# Fitting a nanobody to the strands and helix of an NTR domain-containing protein

A glutamine near the start of a helix was the landmark of this site on the NTR domain-containing protein from Engystomops pustulosus. A loop led into that helix, and beside them lay strands bearing polar and charged side chains. The starting nanobody met the helix with its CDR3 loop and the strands with all three CDRs.

Target sequence: MCKNCHPAEIQCRVFYGGPDKSILISTLCSGAVCQCAEGSCPTRRRSVDLKEDRRQFACYSPRVVFGYRVTVVDTRKEEAFTVYTVHINEVLQKHADEKIRAGETRYFYQRSSCKMQLSNNKEYLIMGQDGQTKDQEGRMRYLLESNSWVEELAGPQVCKATRNRNACNEMTNFIDDYREHGCKV

Starting nanobody: EVQLLESGGGLVQAGDSLRLSCAASGRTSSILATGWFRQAPGKEREFVAAISVVGGRTYYADSVKGRFTISRDNAKNTVYLQMNSLKPEDTAIYYCAASTTAYLDEIKREDYYQYWGQGTQVTVSS

None of these binders was made or assayed, so every structure and binding effect is a prediction. Residues are numbered sequentially along each chain, without an antibody numbering scheme. Each variant was built on the running best and compared with it.

## CDR3 along the target's strands

The first mutation was binder Tyr103 to Asn, at a position that rested against Gly155 in the target's loop. The variant scored far above the starting design and became the running best. Asn103 formed a hydrogen bond to the backbone of target Glu123, while binder Arg57 lost one to the backbone of target Val73. A small amide probably suited the available strand backbone better than a bulky ring did.

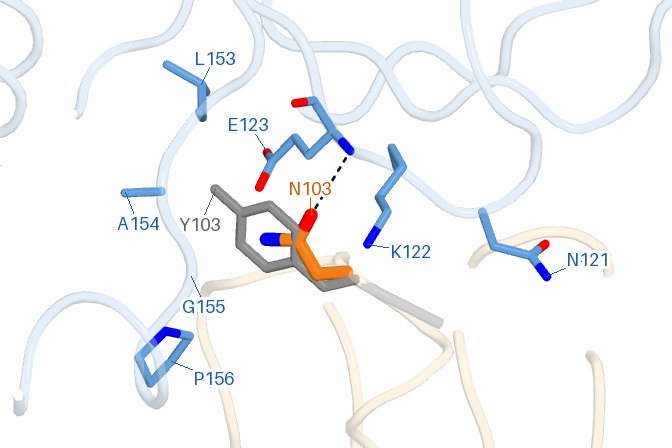
Binder Tyr103 (gray) to Asn (orange), with target residues including Glu123 and Gly155 in blue. Throughout, dashed lines are the polar contacts of just the one model drawn; a bond that most other predictions lack is treated as absent in the text.

Next door, binder Leu104 lay against target Thr71 and Asn121 and shared a backbone-to-backbone hydrogen bond with the latter. Leu104 to Met was predicted to diminish binding greatly, and leucine stayed. The variant could not be placed reliably on the target. Methionine offers the same backbone, so the branched shape of leucine may have been what mattered.

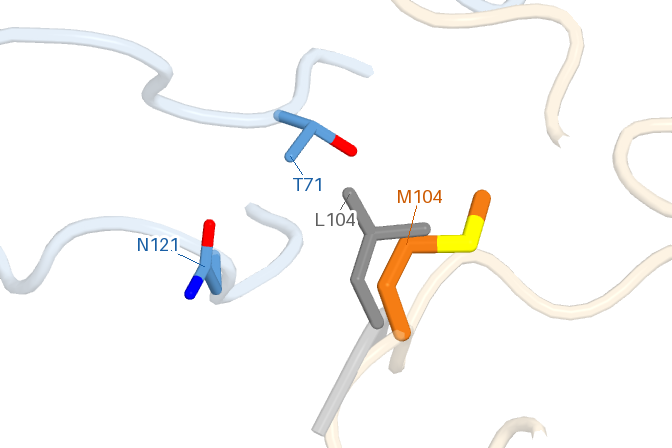
Leu104 to Met, overlaid on the earlier pose beside target Thr71 and Asn121.

Binder Thr101 to Arg changed a residue that touched Pro156 at the start of the target's helix. Predicted binding was much stronger, and the mutation was carried forward. Arg101 made a salt bridge with target Glu123 and a hydrogen bond to the backbone of target Ala154. Linking strand and loop plausibly outweighed its closeness to the positive charge of target Arg69.

Other contacts shifted too and may have contributed. Binder Asp105 traded a hydrogen bond to target Asn121 for a salt bridge with Lys122, and binder Glu106 and Asp111 settled against target Gly155 and Pro156, respectively. Binder Val53 and Asn103 lost their hydrogen bonds to target His87 and Glu123.

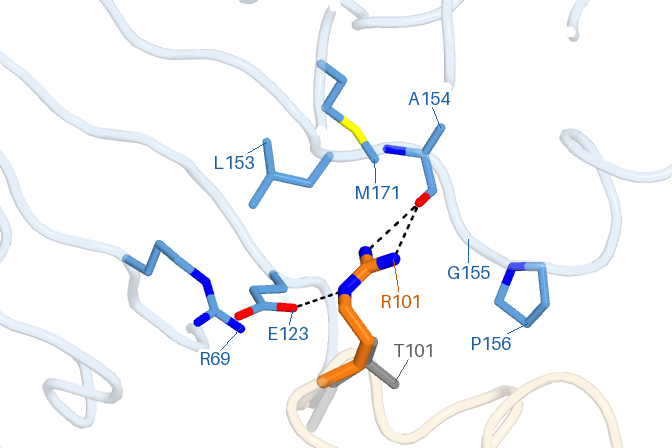
Thr101 to Arg, with target Arg69, Glu123, Ala154 and Pro156.

## CDR1 at target Asn89

In CDR1, binder Leu32 leaned on the target's strand residue Asn89. Leu32 to Ser was strongly disfavored by the calculation and was dropped. No dependable model of the complex emerged. Serine was probably too small to cover the same surface, since even a polar target residue can offer a place for a hydrocarbon side chain to rest.

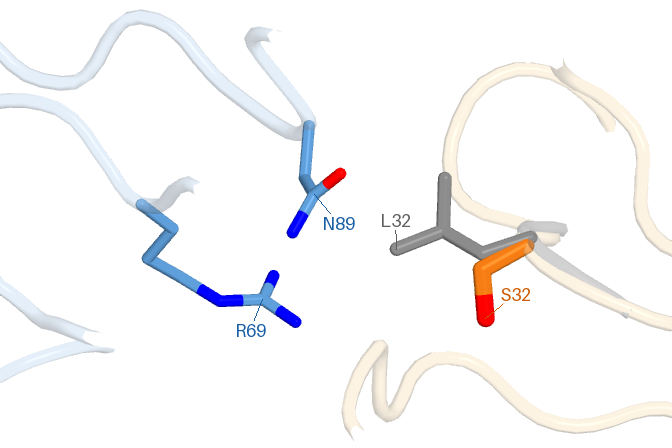
Leu32 to Ser, overlaid on the earlier pose near target Arg69 and Asn89.

## CDR3 at the helix

Binder Asp111 to Asn removed the charge from a side chain then lying against target Pro156. The predicted effect was large and negative, so aspartate remained. The binding arrangement became uncertain, and that contact with proline did not explain why so modest a change cost so much.

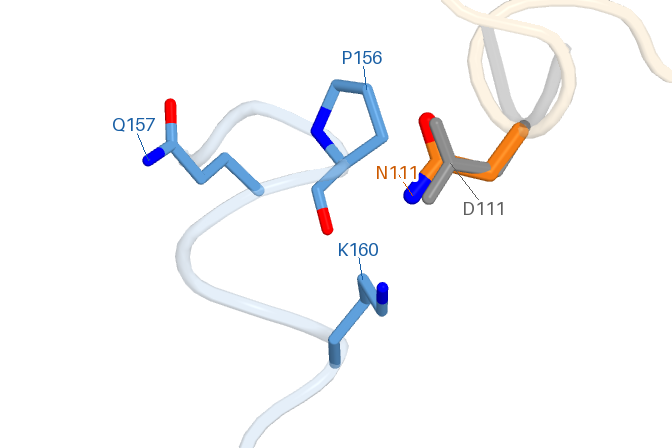
Asp111 to Asn, overlaid on the earlier pose by target Pro156, Gln157 and Lys160.

Binder Glu106 to His and Arg109 to Glu came together. Glu106 had stretched along target Gly155, Pro156 and Gln157 and hydrogen-bonded to the Gln157 backbone, while Arg109 had touched Gln157. The pair scored far below the running best and was discarded, with no trustworthy placement on the target. Carboxylates suit the free backbone NH groups at the start of a helix, which histidine may have served poorly, but the two effects could not be separated.

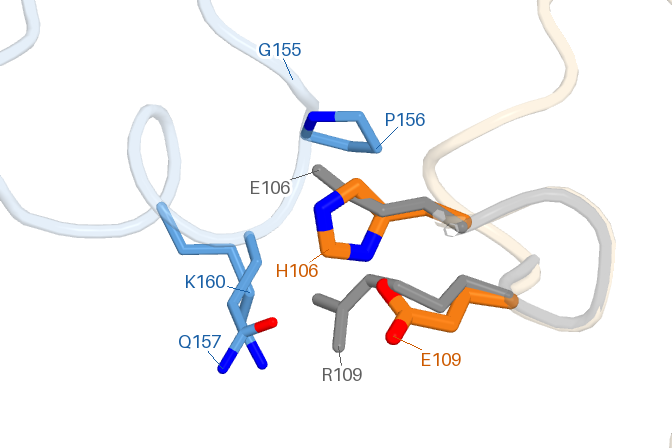
Glu106 to His and Arg109 to Glu, overlaid on the earlier pose by target Gly155, Pro156 and Gln157.

## The rim of the interface

Another variant combined binder Arg27 to Asn in CDR1 with Val53 to Ala in CDR2. Arg27 had sat near the similarly charged target Arg179, and Val53 had only grazed target His87. Predicted binding was far weaker, and neither mutation was kept. The complex was not modelled with confidence. The old contacts offered little explanation, as removing a repulsion and a light touch would seem inexpensive.

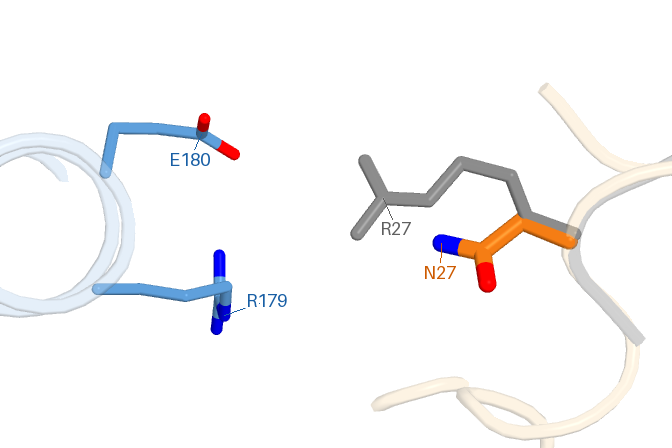
Arg27 to Asn, overlaid on the earlier pose near target Arg179 and Glu180.

Binder Val53, with its faint contact to target His87, changed again when Val53 to Arg was paired with Tyr112 to Val. The CDR3 tyrosine had rested on target Pro156. The calculation heavily disfavored this variant, and the running best stood. No reliable arrangement was found. Aromatic rings often sit well against proline, so losing the ring was one possible cause and crowding by the arginine another.

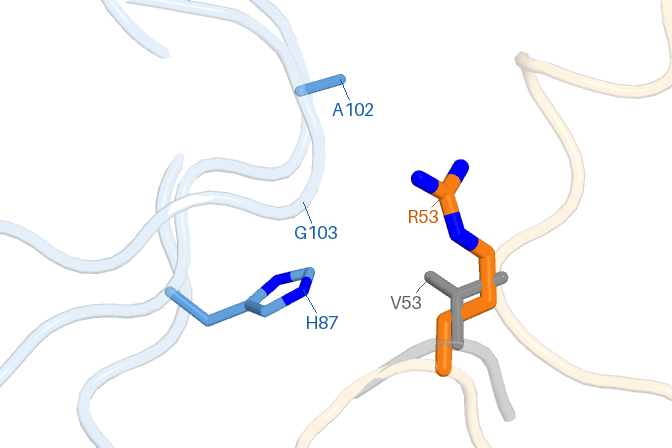
Binder Val53 to Arg, with the target's His87, Ala102 and Gly103.

## Side chains facing the strands and helix

Binder Asp105 to Gln replaced the acid that formed a salt bridge with target Lys122. It was predicted to diminish binding sharply and was set aside. The variant had no well-defined position on the target. A neutral, longer side chain presumably could not reproduce the pairing with lysine.

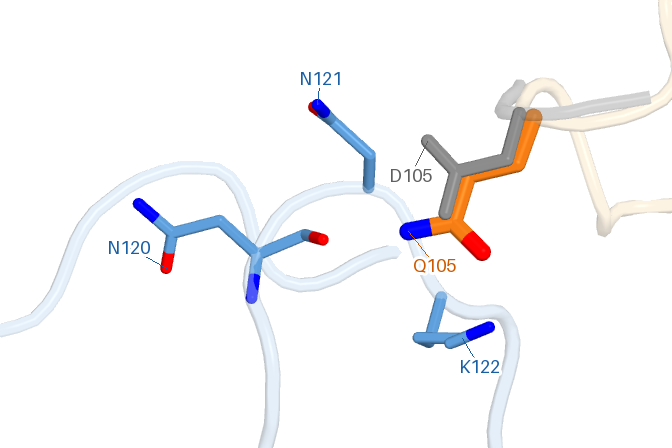
Asp105 to Gln, overlaid on the earlier pose beside target Asn121 and Lys122.

Binder Ala33 to Ser arrived with Arg109 to Asp. Ala33, in CDR1, had no consistent target contact, whereas Arg109 lay against target Gln157. The predicted effect was positive, and both mutations entered the running best. Ser33 still had no regular partner, but Asp109 kept the contact with Gln157 and added a hydrogen bond to it.

Nearby, binder Arg101 gained contact with target Pro156 as binder Asp111 lost it. Binder Asn103 now touched target Gly155 and hydrogen-bonded to the backbone of Leu153. CDR3 seemed to sit more snugly against the loop and helix, although neither mutation was tried alone and neither could be given the credit.

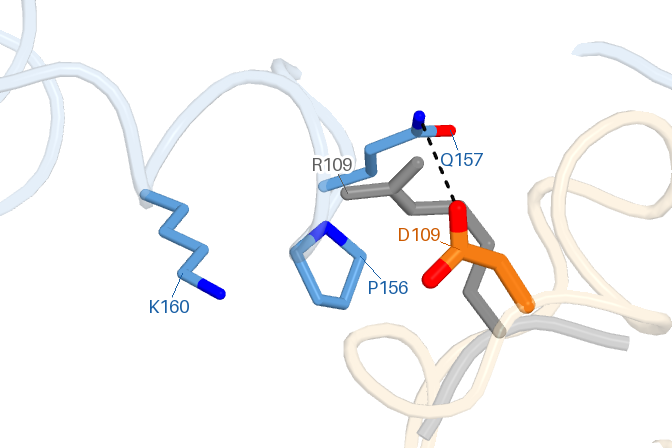
Arg109 to Asp, with target Pro156, Gln157 and Lys160.

Binder Leu32 to Arg put a long, charged side chain where leucine still met target Asn89. This variant scored far below the running best and was not retained. Its placement was unreliable. Taken with the serine result, this suggested a preference for a medium-sized nonpolar residue here.

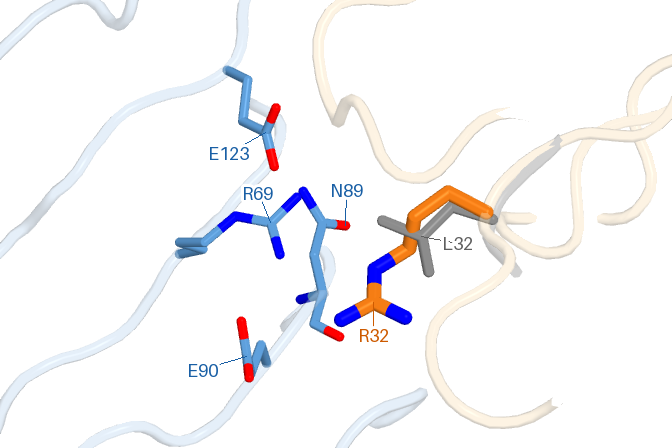
Leu32 to Arg, overlaid on the earlier pose among target Arg69, Asn89, Glu90 and Glu123.

Binder Glu106 to Ser shortened the residue that touched target Gly155 and Gln157 and hydrogen-bonded to the Gln157 backbone. Predicted binding was much weaker, so glutamate stayed. No convincing complex was obtained. This mutation isolated position 106, and serine likely lacked the reach and charge to engage the start of the helix.

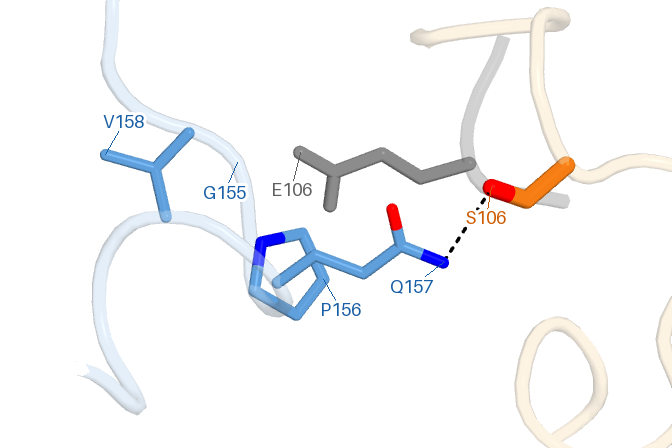
Glu106 to Ser, with target Gly155, Pro156, Gln157 and Val158.

Binder Arg101 to Thr restored the starting residue. The arginine had been salt-bridged to target Glu123, bonded to the Ala154 backbone, resting on Pro156 and close to Arg69. The reversion was disfavored by the calculation, and arginine was kept. Thr101 retained only the Pro156 contact. Binder Asn103 left the target's loop for the Glu123 backbone, and binder Asp105 exchanged its Lys122 salt bridge for a hydrogen bond to target Asn121. Arginine thus appeared to organize its neighbours as well as making contacts of its own.

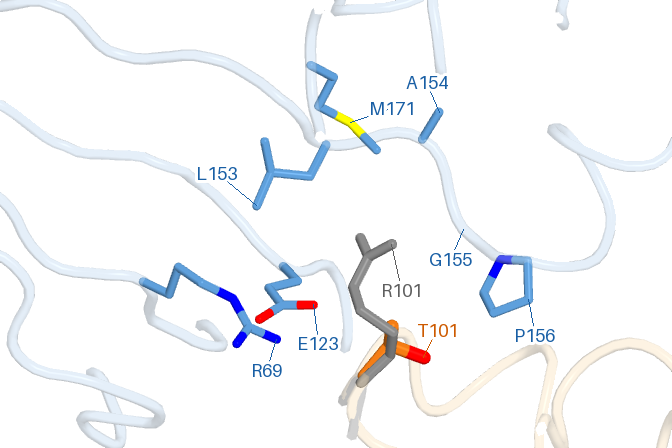
Arg101 to Thr, with target Arg69, Glu123, Ala154 and Pro156.

By this stage binder Asp111 touched target Gln157 and Lys160 and formed a salt bridge with the lysine. Asp111 to Gln scored about level with the running best and was not adopted. Gln111 touched both residues without the salt bridge, suggesting that the charge was dispensable. The contacts did not show why asparagine, tried in an earlier design, had fared so differently.

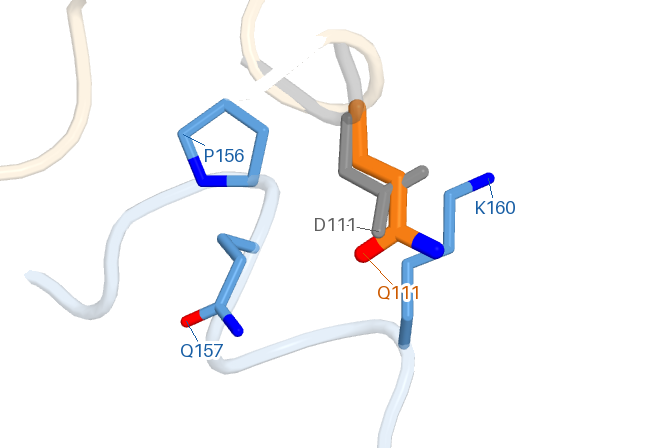
Asp111 to Gln, with target Pro156, Gln157 and Lys160.

## The CDR3 backbone at target Thr71 and Glu123

Binder Ala102 used its backbone to hydrogen-bond with target Thr71 and Glu123. For Ala102 to Arg, the predicted effect was strongly negative, and alanine remained. The nanobody could no longer be positioned with confidence. With the backbone so near the strands, there was probably no room for a large side chain.

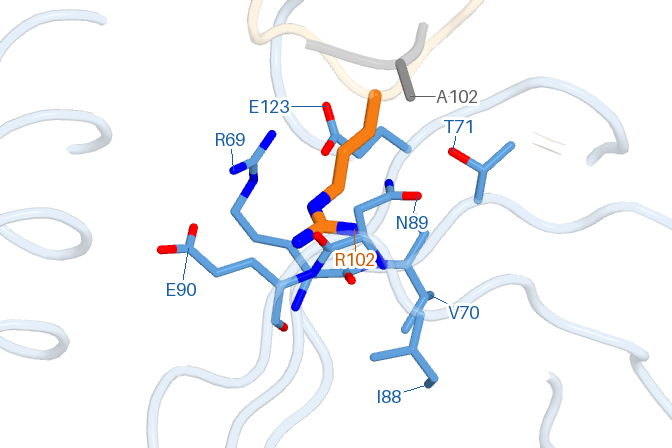
Ala102 to Arg, overlaid on the earlier pose among target Arg69, Thr71, Asn89 and Glu123.

Binder Ala102 to Gly removed the methyl group from the same backbone-bonded residue. Predicted binding was essentially unchanged, and the running best kept alanine. Gly102 preserved the hydrogen bonds, as expected if small size was the main requirement. Binder Glu106 and Asp111 gained contact with target Pro156, while binder Arg101 lost its links to target Glu123 and Ala154 along with its closeness to Arg69. These shifts may have cancelled out, a caution against crediting the benefit of Arg101 to its salt bridge alone.

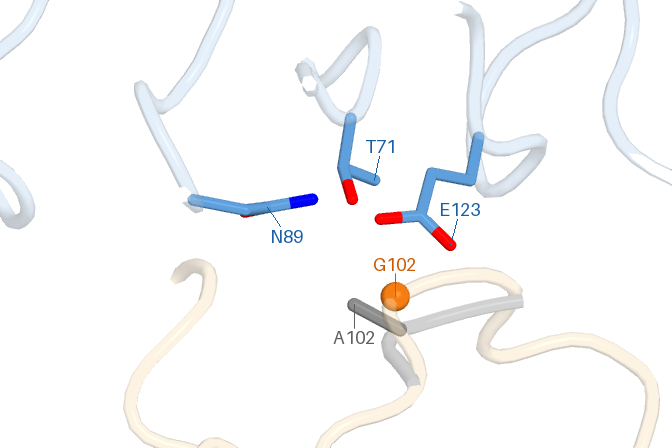
Ala102 to Gly, with target Thr71, Asn89 and Glu123.

## Around target Pro156 and Gln157

Binder Glu106 to Asp was combined with Asp109 to Ser. Both old residues had touched and hydrogen-bonded to target Gln157, with Glu106 engaging its backbone and also touching Gly155. The pair was predicted to diminish binding severely and was rejected. It gave no reliable complex. Aspartate may have been too short at 106 despite keeping the charge, though the change at 109 could also have been responsible.

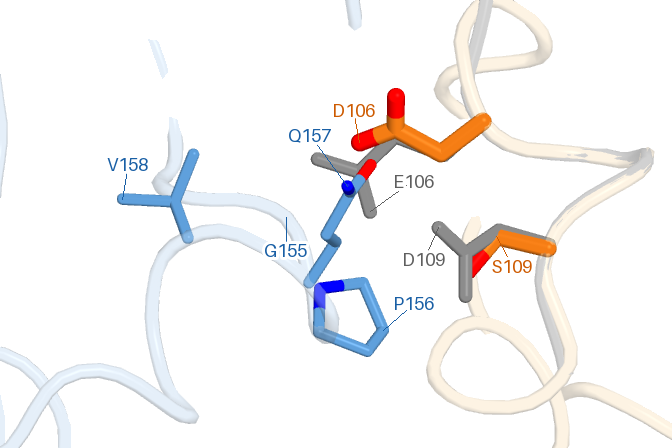
Glu106 to Asp and Asp109 to Ser, overlaid on the earlier pose by target Gly155, Pro156 and Gln157.

Binder Gln114 to Leu altered a CDR3 residue that just brushed target Pro156. The predicted effect was roughly neutral, and glutamine was left in place. Leu114 made no lasting target contact, so the position was probably too peripheral for a nonpolar side chain to help.

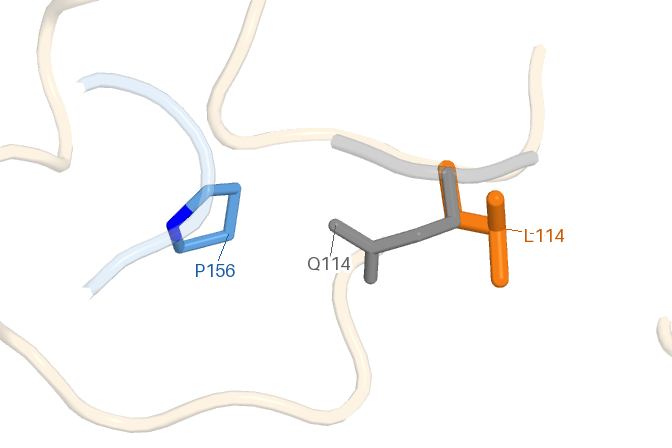
Gln114 to Leu, with target Pro156.

## The interface as a whole

The overall best design carried Ala33 to Ser, Thr101 to Arg, Tyr103 to Asn and Arg109 to Asp. It scored far above the starting nanobody, and its interface was predicted with confidence.

Final sequence: EVQLLESGGGLVQAGDSLRLSCAASGRTSSILSTGWFRQAPGKEREFVAAISVVGGRTYYADSVKGRFTISRDNAKNTVYLQMNSLKPEDTAIYYCAASTRANLDEIKDEDYYQYWGQGTQVTVSS

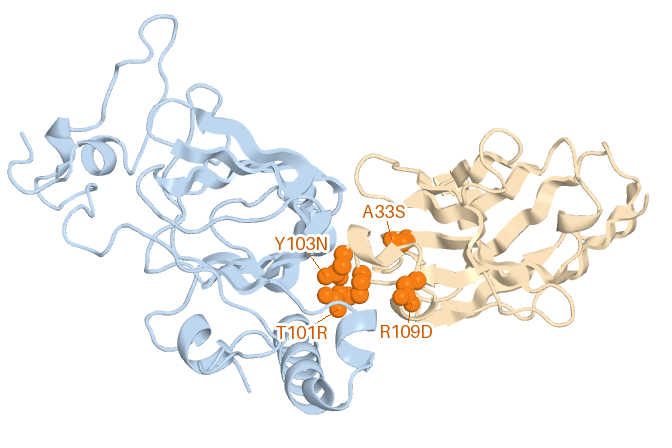
The final complex, with the target in pale blue, the binder in pale orange and side chains that differ from the start as orange spheres.

The predictions favored an interface carried mainly by CDR3. Along the target's strands and loop, they preferred arginine at binder position 101, reaching Glu123 and Ala154, and a compact asparagine at 103, bonding to target backbone. Binder position 102 called for alanine or glycine, 104 for leucine against target Thr71, and 105 for aspartate facing target Lys122. In CDR1, Leu32 was preferred against target Asn89.

At the helix, the predictions favored binder Glu106 reaching the backbone of target Gln157. Binder Asp109 beside that glutamine and Tyr112 on target Pro156 were supported only by paired mutations. Binder position 111 accepted aspartate or glutamine, and 114 glutamine or leucine. The changes to avoid, by these calculations, were bulk at 102, serine or arginine at 32, shortening at 106, and even the mild-looking swaps to methionine at 104, glutamine at 105 and asparagine at 111.